The surface this binder covers is a patch of strands rich in isoleucine and other hydrophobic residues, bordered by charged and polar loops. It belongs to a bacterial BFN domain-containing protein, and the binder is a 122-residue nanobody.

Target: MVLVELSKIIIDEKRQDQIIVLKEKNGDRQFPIIIGFLEASSIKMKLSGIEVPRPMTHDLLIAVIEGLGAKIDKLIIDKLVDNTFHAKLELALENGNVRRIDCRPSDGVAMVVRSKAEIYVEEEVLKKTAFLKQ

Starting nanobody: QWQLVESGGGLVQAGGSLRLSCTASGFRISDHINGWYRQTAGNEREWVAFIYFNGELDYADSVKGRFTISRDNAKNTVYLQMNSLKPEDTAVYYCATLRYPPKRSGAPEPYWGQGTPVTVSS

A model of the two together, with the target as the first chain:
């Protein structure tokens, strides 16, 4: 697995589909993922330090996970199938067990920016999509 | 059918300038990510620059301050202005458009031009 970080969020309010760019932390490979406007907005609001008066959906998801005594360990972008990225949110449970929950990369990144967990990509996925080298 | 046609390559002395053009047909460049890659013999294609659909720009570190990407949406054309050229900039330059798939969580797919050779002599 390769450690990556969120490099850019590309938002155009005239479009429904937005883009995040993930970049290898200790390398020069990067790749874009198409995401929805609501998920892009959620990520951007958190990274911009905007405080909201009521918890939004991703804030609620964090609270539910923590309220059940679980912790977000990492997001793993583990497959590229039919030109679609798959991801798993890896949770550590109180009993020491680990659970991997299927999610969209967009939701996974929104959870990661709120929990400061790390993002990983399987090497095979990065090879298939890493047309963006810096 | 999608087409990308590059022009503007050639031979230039070190320190010189070239302007590459890439004219698209069959789609609007403003709907996609557009950019330039380059390739030297025996190596993988190296990313040079992108222009995103919202107008944001991104450059490889090796070309920052020397190269400028731009577009003219009315002419459906992407440009790469290359200044202060060095022998290490010698490569075949490819125009690329990252196709925007119709589904969320999708990977944009590259669509390539034929390439235009650039040689920078010392």
């Amino acid at each position: 697995m390769v450690l990556v970080e969120l490099s850019k969020i590309i938002i155009d309010e005239k479009r429904q589909d937005q883009i995040i760019v993930l970049k290898e932390k200790n390398g020069d490979r990067q790749f874009p993922i198409i995401i929805g406007f609501l998920e892009a907005s959620s990520i951007k609001m958190k990274l911009s330090g905007i405080e909201v008066p009521r918890p939004m959906t991703h804030d609620l998801l964090i609270a539910v996970i923590e309220g059940l005594g679980a912790k977000i360990d990492k997001l793993i972008i583990d497959k590229l199938v039919d030109n679609t990225f798959h991801a798993k949110l890896e949770l550590a449970l109180e009993n020491g067990n680990v659970r991997r929950i299927d999610c969209r990369p967009s939701d996974g990144v929104a959870m990661v920016v709120r929990s400061k967990a790390e993002i990983y990509v399987e090497e095979e996925v990065l090879k298939k999509t890493a047309f963006l080298k810096q | 059918q999608w087409q990308l046609v590059e022009s503007g390559g050639g031979l230039v002395q070190a320190g010189g300038s070239l302007r590459l053009s890439c004219t698209a047909s069959g789609f609007r460049i403003s709907d996609h990510i557009n950019g330039w890659y380059r390739q030297t013999a025996g190596n993988e294609r190296e990313w040079v620059a992108f222009i995103y659909f919202n107008g944001e720009l991104d450059y490889a570190d090796s070309v920052k301050g020397r190269f400028t990407i731009s577009r003219d949406n009315a002419k459906n054309t992407v440009y790469l202005q290359m200044n202060s050229l060095k022998p290490e900039d010698t490569a075949v330059y490819y125009c690329a458009t990252l196709r925007y798939p119709p589904k969320r969580s999708g990977a944009p797919e590259p669509y390539w031009g034929q390439g235009t050779p650039v040689t920078v002599s010392s």

Numbering runs sequentially along each chain, not by an antibody scheme, and target residues are always marked as such. Every structure and outcome here is computed, and none is measured at the bench.

## Mutant 1

How should S105R, in CDR3, rank against the starting design in predicted binding?

Result: Far above it. Serine makes backbone hydrogen bonds with target I34 and F85. Arginine trades these for packing against target I34, I35 and G36 and a salt bridge to target D17, probably profiting from its reach and charge. This mutant becomes the current lead.

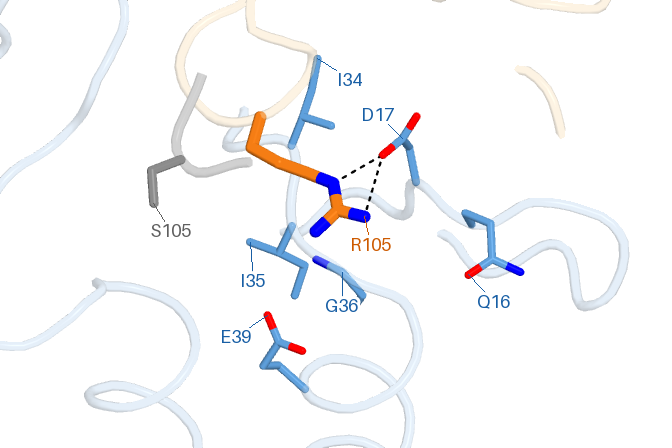
S105R, with the old side chain gray, the new one orange, and target residues including D17, I34 and G36 blue. These views use one predicted model apiece and draw its polar contacts as dashes; a bond that most other predictions lack is treated as absent in the text.

## Mutant 2

Say we engineer G106A into CDR3: is the prediction gain, loss or no real change?

Result: A large loss. The backbone bond to target I34 survives, while binder R105 loses target D17 and I34. The added methyl may disturb this loop arrangement.

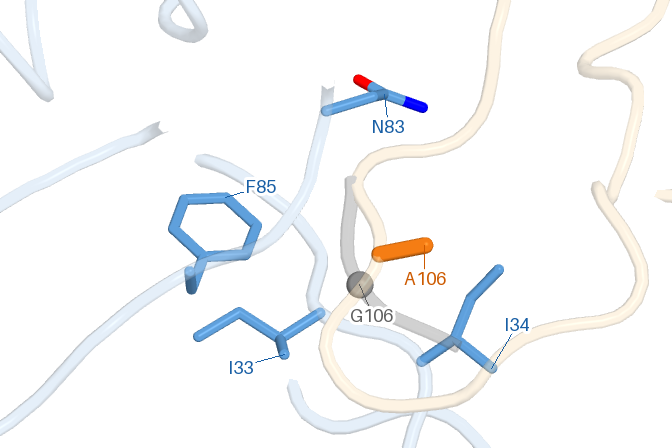
G106A beside target I34, N83 and F85.

## Mutant 3

Would swapping the current lead for its CDR3 mutant Y100I improve predicted binding?

Result: No, it's a lateral change, and the lead stays. Isoleucine meets target D17 and I34 as tyrosine does, so the ring seems dispensable. Binder R105 loses the same contacts as in mutant 2, so those losses alone cannot explain that setback.

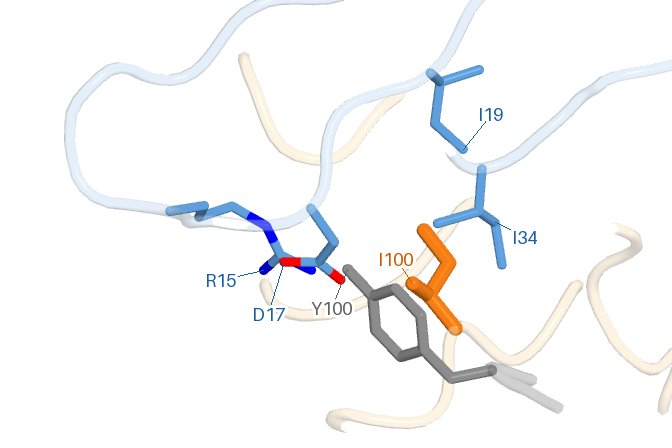
Y100I beside target D17, I19 and I34.

## Mutant 4

Is Y100I+R105D+G106A predicted to bind more strongly or more weakly than the current lead?

Result: More strongly. Aspartate gives up the bridge to target D17 but restores the backbone bonds to target I34 and F85. It also forms a salt bridge with target R104 and hydrogen bonds with target S106, near the start of a helix, where negative charge is often welcome. Binder positions 100 and 106 keep their contacts.

All three mutations carry forward, including one that hurts alone: context matters.

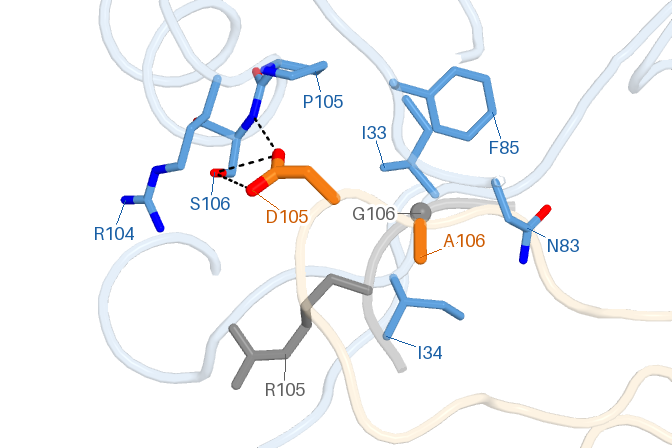
R105D+G106A beside target I34, F85, R104 and S106.

## Mutant 5

Does F53L+D105W+A106Y leave the target more firmly bound in the model?

Result: No, far less firmly. In CDR2, F53 touches target I10, D12, R15, Q18 and I19, whereas leucine retains only the arginine. Tryptophan loses the bridge to target R104 and the bonds to target S106. Tyrosine reaches target N83 and T84 but drops the backbone bond to target I34. Any of these could contribute.

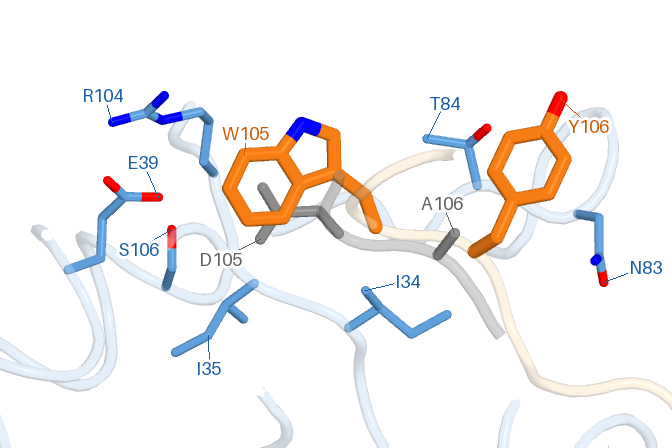
D105W+A106Y beside target I34, N83, T84 and R104.

## Mutant 6

Can you tell whether F50Q+P101T+R104T improves predicted affinity?

Result: No, affinity is steady, and the lead is unchanged. In CDR2, position 50 shifts from target L132 to target F131. In CDR3, position 101 stays peripheral, while T104 keeps target I35 but releases target Q16 and G36. These positions appear tolerant, though opposing effects could cancel.

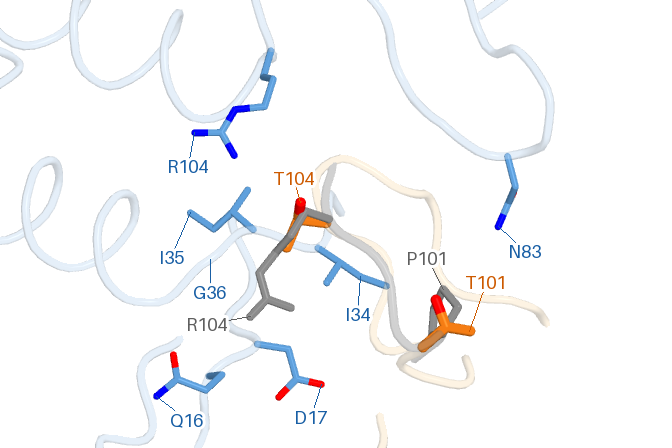
P101T+R104T beside target Q16, I34, I35 and G36.

## Mutant 7

Where should Y52D+A106L+A107L rank against the current lead in computed binding?

Result: Far below it. In the lead, Y52 rests against target I10 and V21, and the alanines make backbone bonds to target I34 and N83. The mutant cannot be placed reliably, so its contacts are unknown. A charge facing hydrophobic residues and crowding in CDR3 are plausible causes.

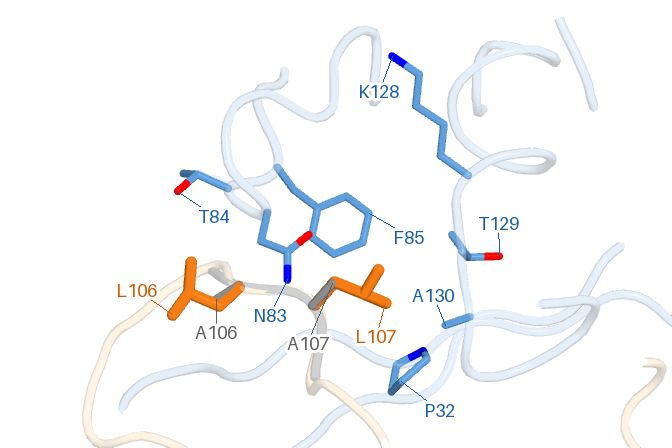
A106L+A107L with target P32, N83, T84 and F85.

## Mutant 8

Suppose we introduce D31W+Y52W+A106T: should we expect gain, loss or no real change?

Result: A predicted gain. In CDR1, W31 replaces a salt bridge to target R15 with packing and keeps its backbone bond. W52 holds target I10 and V21 and adds target I19, P32 and L132. T106 retains its backbone bond and gains target N83 and T84. Broader packing probably helps, though no mutation can take sole credit. All three join the lead.

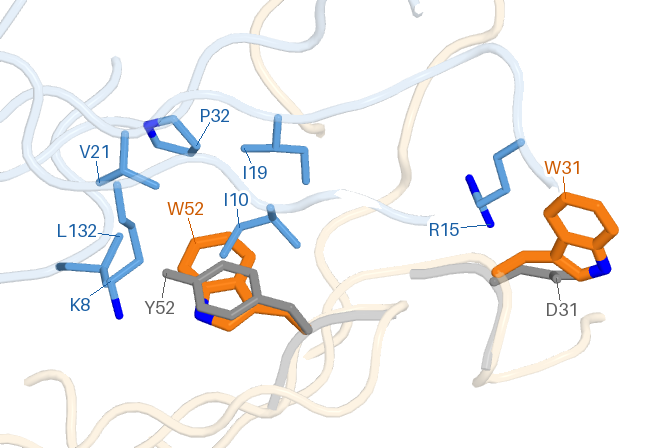
D31W+Y52W beside target R15, I19, P32 and L132.

## Mutant 9

Would adopting S30E, in CDR1, improve our modelled binder?

Result: No, it's a sideways step, and serine stays. Either residue only grazes target R15, apparently too remote for the new charge to matter.

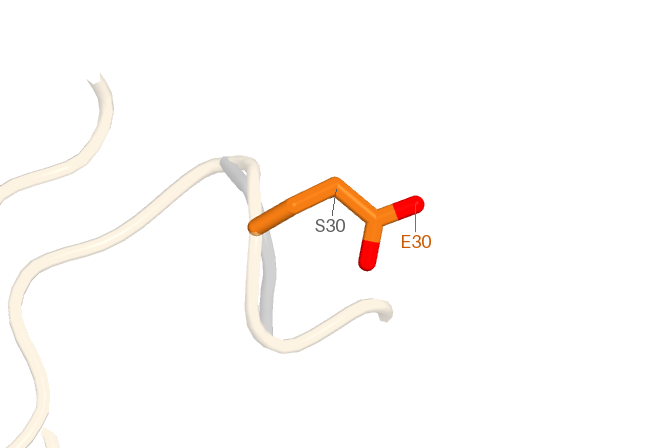
S30E, with no target residue close enough to draw.

## Mutant 10

Is T106L a stronger or weaker predicted binder than the current lead?

Result: Much weaker. Leucine keeps threonine's contacts with target I34, N83 and T84, while binder P108 exchanges target F131 for target I34. The larger side chain may displace the loop, but the contacts hardly explain so large a drop.

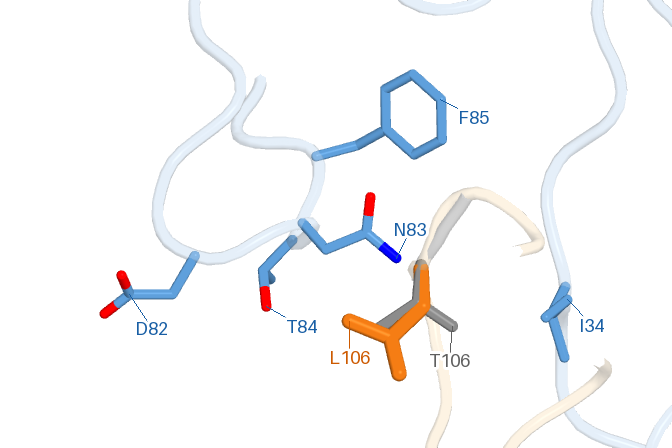
T106L beside target I34, N83 and T84.

## Mutant 11

Do you expect W52F+N54G+T106Q to hold the target more firmly?

Result: No, the predicted hold is far looser. Phenylalanine misses target P32 and L132, and glycine forfeits asparagine's packing and its hydrogen bond to the target I11 backbone. Glutamine adds a hydrogen bond to target T84. Thinner CDR2 contacts, extra length at binder position 106, or both may be responsible.

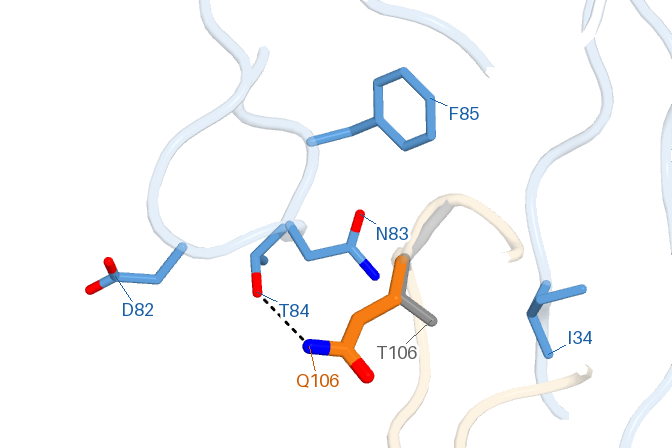
T106Q beside target I34, N83 and T84.

## Mutant 12

Would you say K103W+D105V+T106F improves computed affinity?

Result: No, affinity drops sharply. Binder position 103 has little contact either way, and F106 keeps threonine's partners. Valine preserves the backbone bonds but loses aspartate's polar links to target R104 and S106. That loss is a likely cause, as is the bulk of F106.

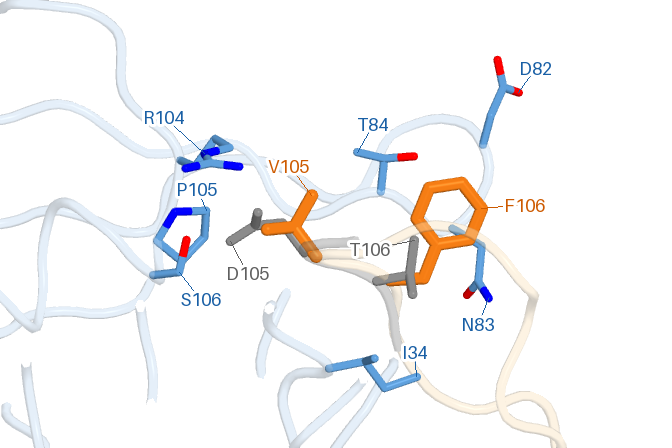
D105V+T106F beside target I34, T84, R104 and S106.

## Mutant 13

How should P108D, in CDR3, rank against the current lead in predicted binding?

Result: Far below it. Proline nestles against target P32 and F131, which aspartate merely brushes, and binder P110 also loses target F131. Proline probably supplies both a nonpolar surface and a stiffer loop.

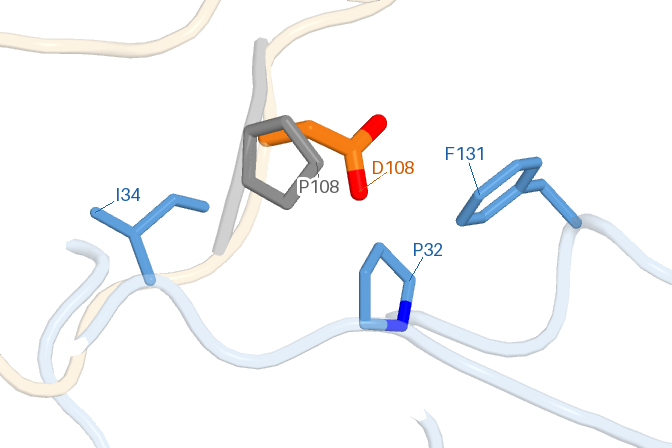
P108D beside target P32, I34 and F131.

## Mutant 14

Say we build E56Q+D105Y+P108V: gain, loss or no real change in modelled binding?

Result: A large loss. CDR2 position 56 remains marginal. Tyrosine hydrogen-bonds to target E39 and R104 but gives up the salt bridge and the bonds to target S106. Valine loses target F131, and binder T106 loses its backbone bond to target I34, suggesting a less well seated CDR3.

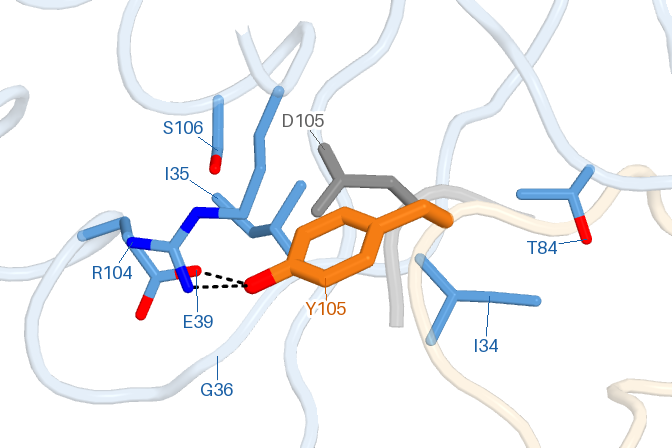
D105Y beside target I35, E39, R104 and S106.

## Mutant 15

Would trading the current lead for F53W improve predicted binding?

Result: No, it's a major setback. Tryptophan keeps all of phenylalanine's partners and adds target D17, but binder N54 loses its hold on target I11, and binder W52 loses target P32. The bigger ring seems to fit at its neighbours' expense.

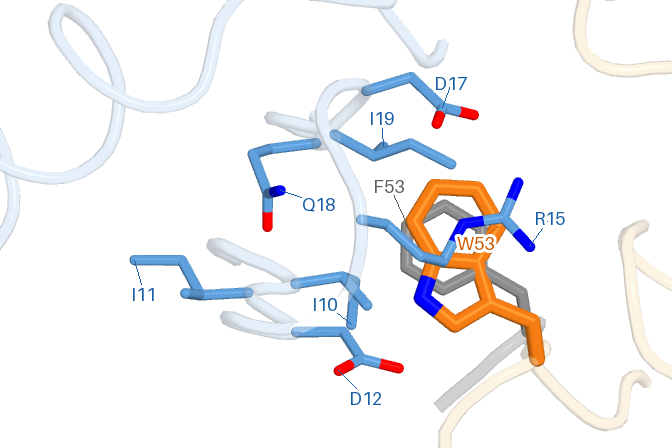
F53W beside target I10, I11, R15 and D17.

## Mutant 16

Is F50R+N54I+D105N expected to be a stronger or weaker binder than the current lead?

Result: Much weaker. Arginine loses phenylalanine's packing with target L132, and isoleucine loses the hydrogen bond to target I11. N105 keeps aspartate's contacts except the salt bridge to target R104. Charge may therefore matter there, though the CDR2 mutations could equally explain the drop.

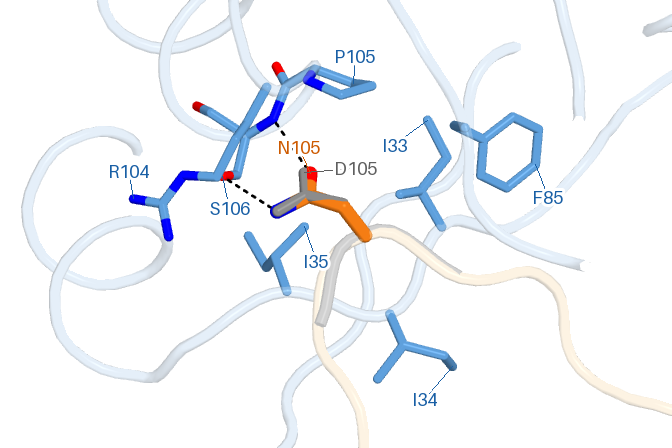
D105N beside target I34, F85, R104 and S106.

## What this target wants

The best predicted binder is mutant 8, which ranks far above the start and carries D31W+Y52W+Y100I+S105D+G106T.

Its sequence: QWQLVESGGGLVQAGGSLRLSCTASGFRISWHINGWYRQTAGNEREWVAFIWFNGELDYADSVKGRFTISRDNAKNTVYLQMNSLKPEDTAVYYCATLRIPPKRDTAPEPYWGQGTPVTVSS

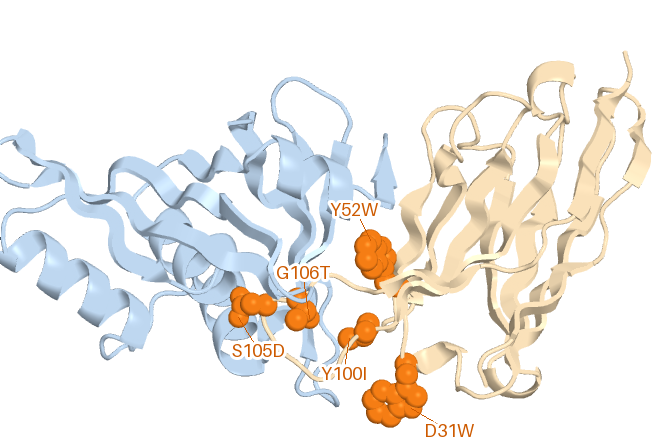
The whole final complex, with the target pale blue, the binder pale orange, and side chains that differ from the start as orange spheres.

The predictions favor a CDR3 whose backbone at positions 105 to 107 pairs with target I34, F85 and N83. In that loop they prefer aspartate at 105, facing target R104 and S106, a compact threonine at 106, and proline at 108 against target P32 and F131. Single mutations support the threonine and proline, while the case for aspartate rests on combinations.

In CDR2, they favor a broad aromatic W52 across the hydrophobic strands, phenylalanine over tryptophan at 53, and N54 to bond with the target I11 backbone. In CDR1, W31 lies against target R15, though its own contribution is untested. Binder positions 30 and 100 tolerate the substitutions tried.

The predictions argue against long or bulky side chains at binder position 106, aspartate at 108, and combinations that remove the acid at 105 or shrink the CDR2 aromatics. Added bulk seems worthwhile only where neighbouring residues can keep their grip.